# Side-chain replacements in a nanobody against a Planctomycetales protein

The target is a carboxypeptidase regulatory-like domain-containing protein from a Planctomycetales bacterium.

Target sequence: MNQRAHRAWWCCVVVCLIASACGKAEYGEKGVVVRGRIVQNGEPLPLDRPDVGLGVVELKLIPQGANDPMDFASARGDGKFEFIGEGQGVKPGTYRLAVLHYKSGPGTDELQGKLDETNTQITLTVPADQMGDAYDAGDVELSEHLQ

Starting nanobody, numbered sequentially along the chain: QVQLVESGGGSVQAGGSLRLSCAASGNTRSIITVGWFRQAPGKEREGVAALRVKIDIPYYADSVKGRFTVSLDNAKNTVYLQMNSLKPEDTALYYCAADTNNSPFGSLDEKDYNYWGQGTQVTVSA

Folding the sequences together gives this model.
Amino acid sequence: MNQRAHRAWWCCVVVCLIASACGKAEYGEKGVVVRGRIVQNGEPLPLDRPDVGLGVVELKLIPQGANDPMDFASARGDGKFEFIGEGQGVKPGTYRLAVLHYKSGPGTDELQGKLDETNTQITLTVPADQMGDAYDAGDVELSEHLQ
Amino acid sequence: QVQLVESGGGSVQAGGSLRLSCAASGNTRSIITVGWFRQAPGKEREGVAALRVKIDIPYYADSVKGRFTVSLDNAKNTVYLQMNSLKPEDTALYYCAADTNNSPFGSLDEKDYNYWGQGTQVTVSA
Repeated sequence: MNQRAHRAWWCCVVVCLIASACGKAEYGEKGVVVRGRIVQNGEPLPLDRPDVGLGVVELKLIPQGANDPMDFASARGDGKFEFIGEGQGVKPGTYRLAVLHYKSGPGTDELQGKLDETNTQITLTVPADQMGDAYDAGDVELSEHLQ
Repeated sequence: QVQLVESGGGSVQAGGSLRLSCAASGNTRSIITVGWFRQAPGKEREGVAALRVKIDIPYYADSVKGRFTVSLDNAKNTVYLQMNSLKPEDTALYYCAADTNNSPFGSLDEKDYNYWGQGTQVTVSA
């Protein structure tokens, strides 16, 4: 005469806990958003009509010791860029930065490959203490890396 | 390995619109550029549009600028070609293609694309 309370409890508790796990975003692992500004002699690279998508500066982020880029970005008319990886940033570490200057649109790199993924000596070190945040590399001065 | 499947082809009268889809599967993170190509009867295959997927910047052949728009839906791994103001000259078999080899930005040269779909027919009647 006292054991009737046990069977009603289990059904309600389990259902509520499962619903809160839905909707996790799948942008990859947390990393560091890498920001900076591309300049040559203190000025952004000139672009023809970047407002309509004609000229662009393409950037490629290549892990040290690797041959292939892991992330891509474009520099705006003011030279500013942002690498976001798969959405949450890039893994901390040392990278090479390739820069391709398509002043008048696709086909011709005005830097003649001097800073492409094969030839670039520009390095960026993405700090581990900025995980889940952003790192500002500042001005990346191309004249220091061009001959 | 990347697989590409086109859809959305069909018949339309001149001045009409169609939207083509290119659904990508497999190692889709390796895709750097998606290109759209077309081949009309008796002609060589030609590049129509491309999208540098990682930076979301499109490039178009002169013959389609202002009429065609390429776009990406990352959640579906699908690239769209919106074709407006269609002309009989746009009649062709349309292919999507992918570049995983980091070819130059904005290339419309079919040799720079290493994965191809089977094609979808677009027919534009006068």

Every structure and binding outcome here is a computed prediction, not a measurement.

1. The first variant combines R29->N, N102->D and G106->M. Binder R29 forms a salt bridge with target E86, N102 hydrogen-bonds to target K60 and E117, and G106 grazes target P106. Following these replacements, predicted binding is impaired, so the starting design remains the parent. No reliable pose emerges; losing the salt bridge is one possible cause.

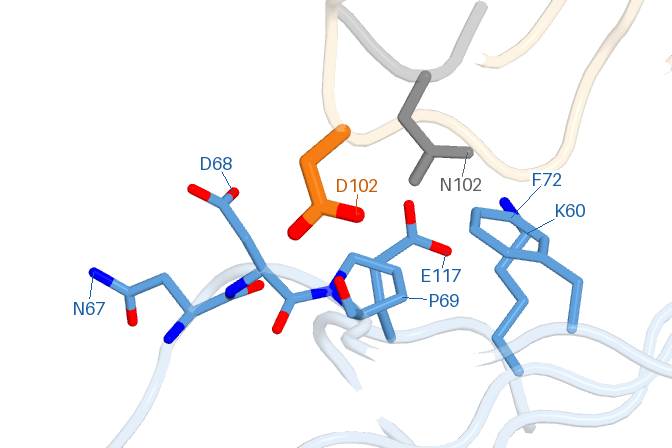
N102->D overlaid on the parent's pose near target K60, F72 and E117, with the old side chain gray, the new orange and target residues blue. These views use one predicted model apiece and draw its polar contacts as dashes; only those that persist from model to model count as bonds in the text.

2. Next come R52->D, K54->R and F105->R. Binder R52 pairs with target E58 while lying near the like-charged K60, K54 rests against target F72, and F105 against target Y102 and P106. This variant is probably looser than the parent, with an uncertain placement. Facing E58 with another acid, or putting a charge against two rings, could each be costly.

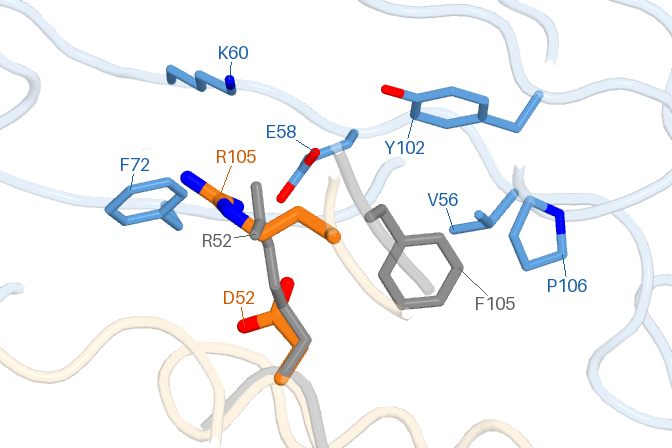
F105->R and R52->D on the parent's pose, near target E58, K60, Y102 and P106.

3. N102->D now appears alone, altering the amide that hydrogen-bonds to target K60 and E117. The binder is predicted to hold on more tightly and becomes the parent. D102 makes a salt bridge with K60 and touches target F72, which apparently outweighs repulsion from E117. Variant 1's loss therefore probably involves its other replacements.

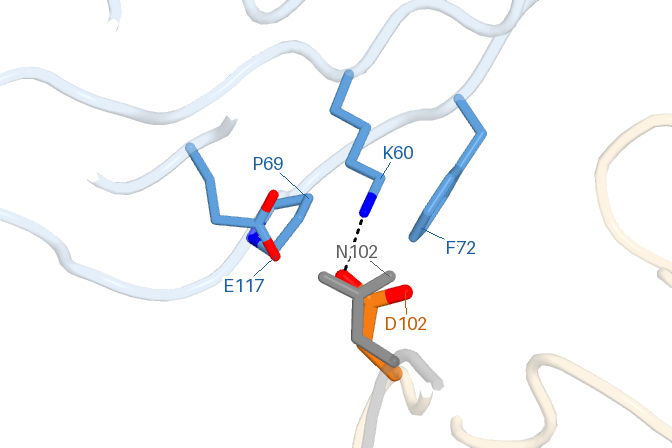
N102->D among target K60, P69, F72 and E117.

4. This variant carries I32->Q, I57->G and D102->N. The two isoleucines lie against target F72 and V56, respectively, and D102 pairs with target K60. In the modelled complex, it binds far less favorably than the parent and finds no dependable pose. Giving up two hydrophobic contacts and a salt bridge together may be too much.

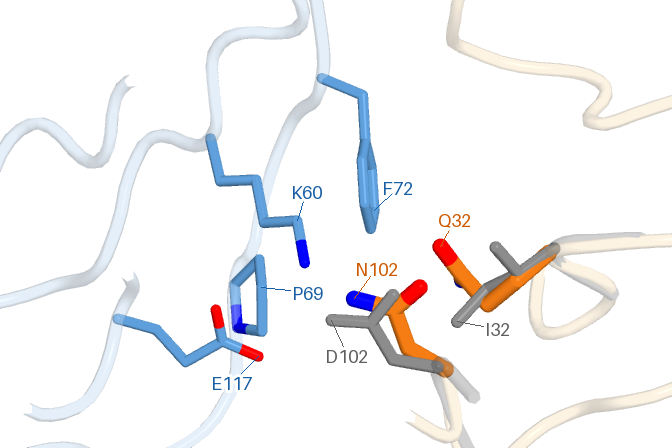
D102->N and I32->Q on the parent's pose, near target K60, F72 and E117.

5. I55->W changes a CDR2 residue nestled against target E58, F72, A73 and S74. Predicted target engagement is greatly reduced. The model cannot place this binder with confidence, but a plausible reading is that the indole is too large for the space isoleucine fills.

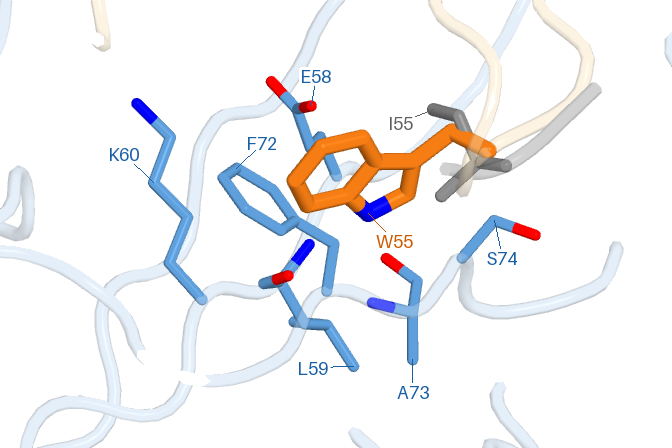
I55->W on the parent's pose, beside target E58, F72, A73 and S74.

6. I57->A and F105->Y alter the residues touching target V56 and target Y102 and P106, respectively. When you put both in, predicted affinity rises, giving a new parent. The pose shifts: A57 makes no steady contact, Y105 adds V56 to its partners, and binder R52 packs against target E58. A smaller residue at 57 may let the ring settle onto V56, though neither replacement is isolated.

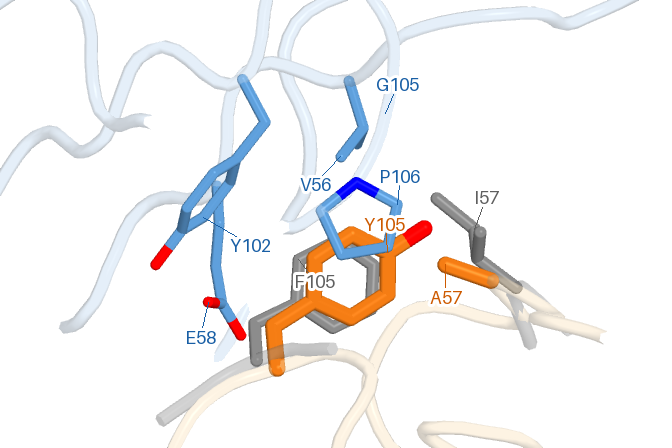
F105->Y and I57->A with target V56, Y102 and P106.

7. Here the replacements are D56->S, D102->R and Y105->Q. Binder D56 has no steady partner, D102 pairs with target K60, and Y105 covers target V56, Y102 and P106. Following these changes, computed binding is severely impaired and the pose is unresolved. Arginine may repel K60, and glutamine offers the nonpolar patch no ring.

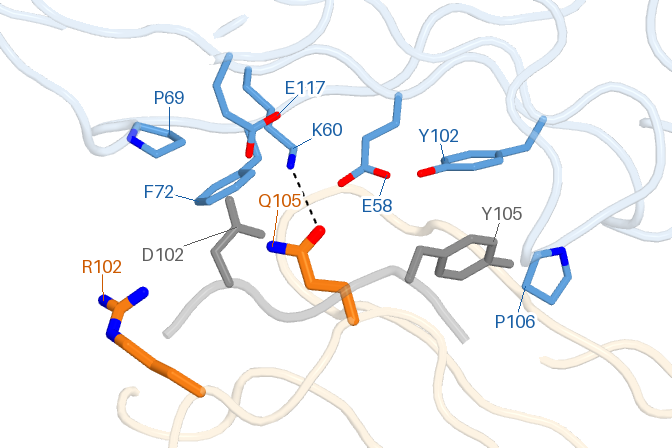
Y105->Q and D102->R near target K60, Y102, P106 and E117.

8. Y59->W enlarges the binder ring lying against target P106. The variant is probably indistinguishable from the parent, which is kept. The pose shifts and W59 still meets P106, suggesting that either aromatic face suits the proline.

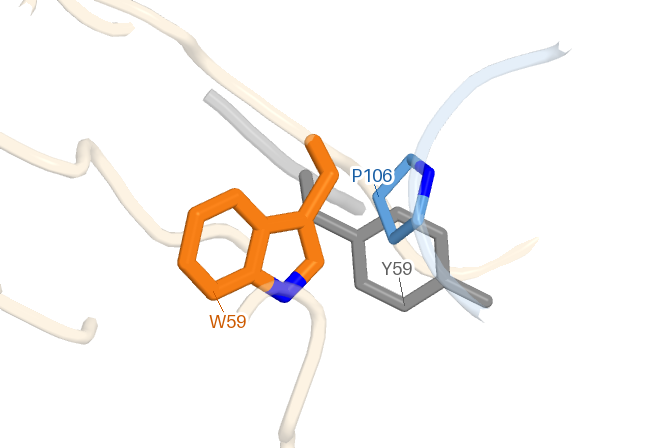
Y59->W beside target P106.

9. I55->F, Y59->M and D102->W come together. I55 contacts target E58, F72 and A73, Y59 contacts target P106, and D102 pairs with target K60. The binder is expected to hold on far more loosely than the parent. No trustworthy pose results; crowding at 55 would echo variant 5, but the lost ring and charge could also matter.

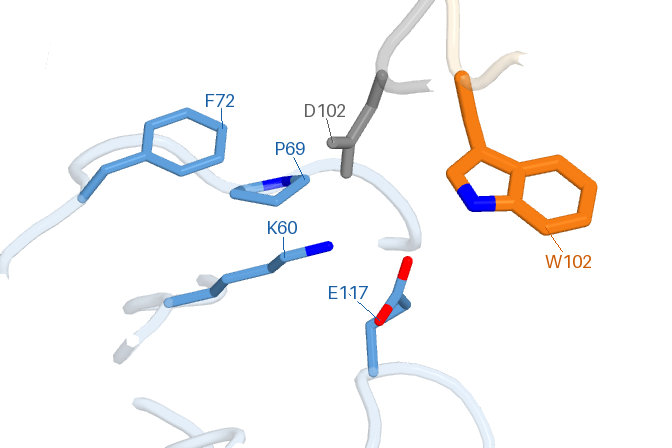
D102->W on the parent's pose, among target K60, P69, F72 and E117.

10. This variant has S30->K, D102->N and Y113->W. Of the old residues, only D102 steadily touches the target, at K60 and F72, with E117 nearby. In the model it binds more favorably and becomes the parent. N102 hydrogen-bonds to K60 and E117 and packs against target P69 and F72, while K30 and W113 make no steady contact. As the pose shifts, binder R52 loses its packing against target E58, and I55 leaves F72. Relieving repulsion from E117 may help, but variant 3 favored aspartate, so the contacts alone do not explain the gain.

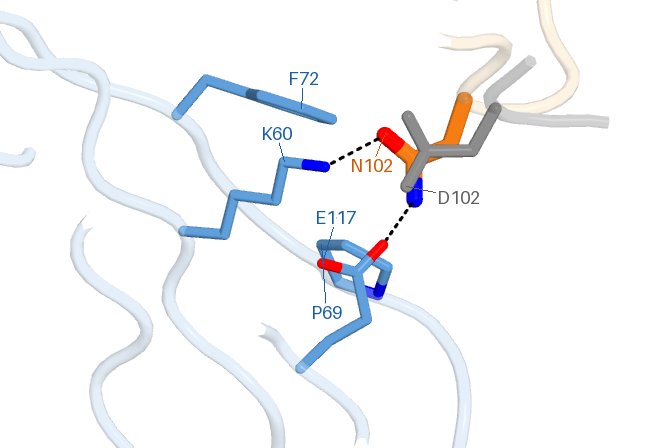
D102->N among target K60, P69, F72 and E117.

11. I55->D replaces a side chain that now rests against target E58 and S74. Predicted engagement drops sharply. In a shifted pose, D55 touches target A73 and hydrogen-bonds to target S74 and, through backbone, R76. Binder K54 gains a salt bridge to target D71, but R29 loses target E86 and I32 loses F72. An acid probably sits poorly beside E58, and the new contacts seem not to repay those lost.

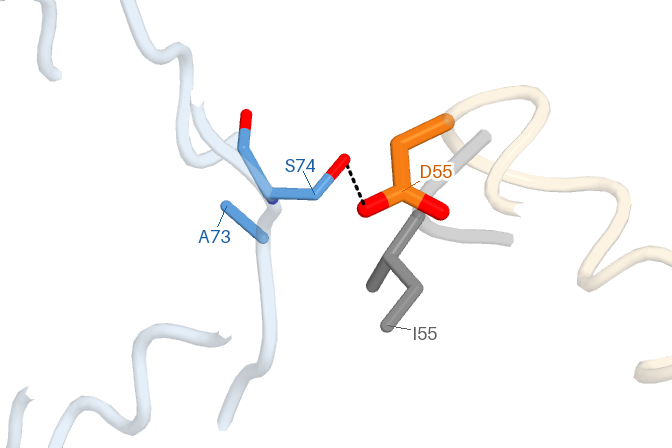
I55->D near target A73 and S74, with the parent overlaid on the new pose.

12. R52->K, I55->G and D56->N all fall in CDR2. R52 pairs with target E58, I55 meets target E58 and S74, and D56 brushes target R76. When you put these in, predicted affinity falls steeply, leaving no credible pose. Lysine keeps the charge, so removing the side chain at 55 is the likelier, though unproven, cause.

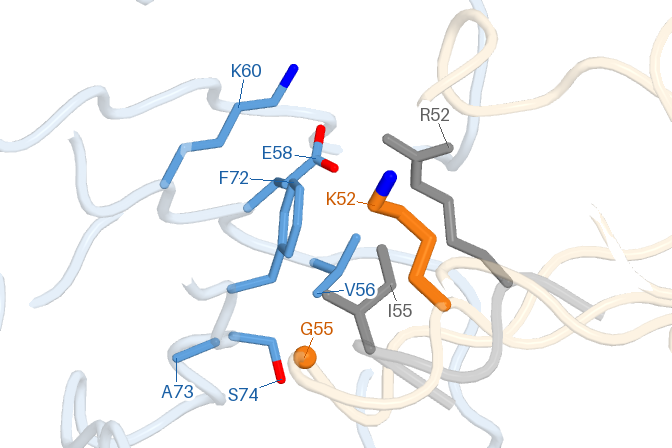
I55->G and R52->K near target E58, K60, F72 and S74.

13. R29->Y, I32->P and Y59->R alter the binder's contacts with target E86, F72 and P106, respectively. Following these replacements, modelled binding is badly impaired and the placement is uncertain. A salt bridge and an aromatic contact are given up, and proline may also distort CDR1.

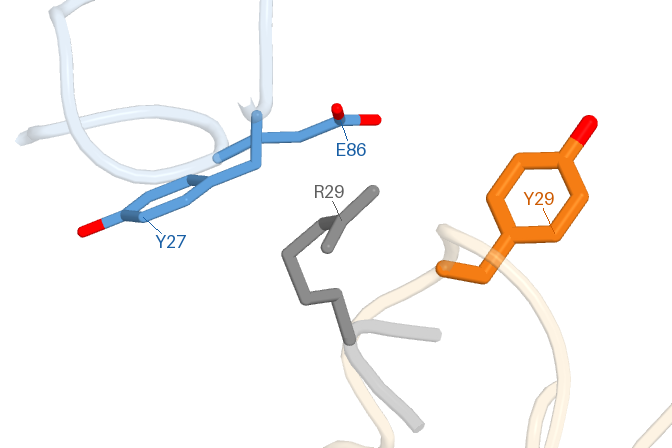
R29->Y on the parent's pose, near target Y27 and E86.

14. Y105->F removes the hydroxyl from the ring against target V56, Y102 and P106. The variant is probably about as tight as the parent, which stays. F105 keeps all three contacts, so the ring appears to do the work. This hints that variant 6 gains from I57->A or the shifted pose more than from the hydroxyl.

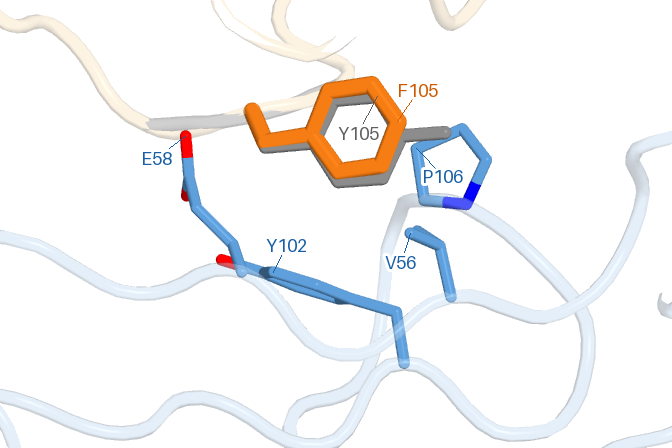
Y105->F near target V56, Y102 and P106, with the parent overlaid on the new pose.

15. This variant joins I32->T, K54->L and I55->T. I32 and K54 both lean on target F72, and I55 on target E58 and S74. The binder is predicted to hold on much more loosely, without a convincing pose. Threonine keeps isoleucine's branching but is smaller and more polar, which may weaken packing at both sites.

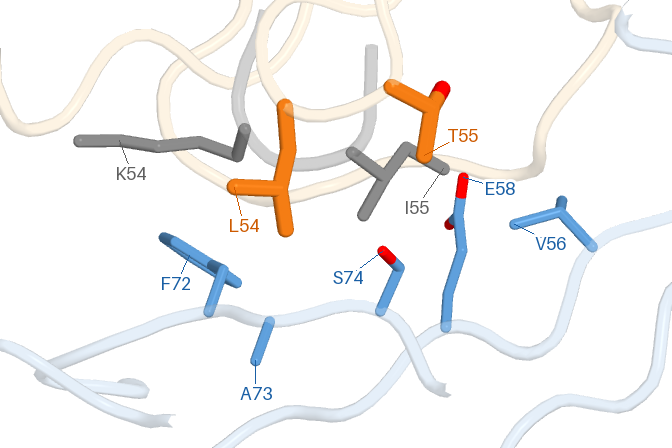
I55->T and K54->L near target E58, F72 and S74.

16. I32->W, I55->V and D56->G change the contact with target F72, the packing against target E58 and S74, and a glancing touch on target R76. In the computed complex, the variant binds far less favorably than the parent. Its pose is unreliable, so crowding at 32, a gap at 55 and a floppier CDR2 all remain possible causes.

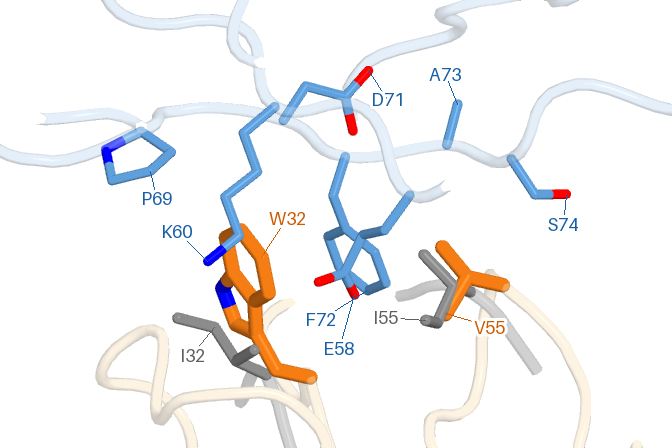
I55->V and I32->W near target E58, P69, F72 and S74.

The best design is variant 10, which differs from the start by S30->K, I57->A, F105->Y and Y113->W. It is predicted to bind far better than the start, with moderate confidence in the modelled interface.

Final sequence: QVQLVESGGGSVQAGGSLRLSCAASGNTRKIITVGWFRQAPGKEREGVAALRVKIDAPYYADSVKGRFTVSLDNAKNTVYLQMNSLKPEDTALYYCAADTNNSPYGSLDEKDWNYWGQGTQVTVSA

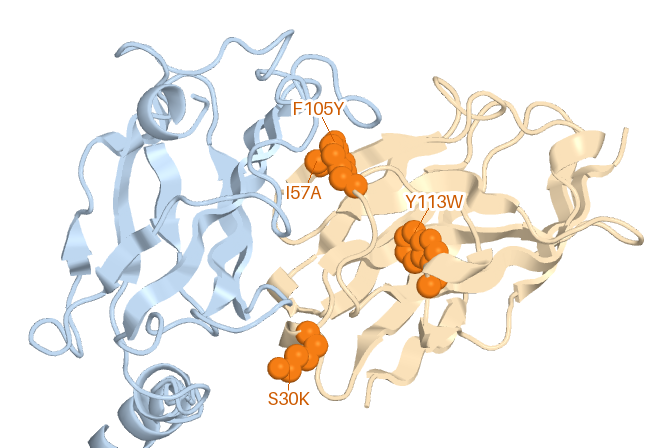
The final complex, with the target pale blue, the binder pale orange and side chains that differ from the start as orange spheres.

The predictions favor a binder that surrounds target F72, here with I32, K54 and N102, and offers positive partners to target E86 and E58, here R29 and R52. They favor aromatic rings around target P106: tyrosine or phenylalanine at binder 105, also reaching target V56 and Y102, and tyrosine or tryptophan at binder 59. Binder 102 suits a small polar group facing target K60, either asparagine or aspartate depending on the background. Binder 57 can be as small as alanine.

The clearest preference is for keeping isoleucine at binder 55, where tryptophan and aspartate each cause a large predicted loss alone. The predictions also disfavor replacing R29, I32 or R52, putting bulky residues at 102, and removing the ring at 59 or 105, although that evidence comes only from combined replacements.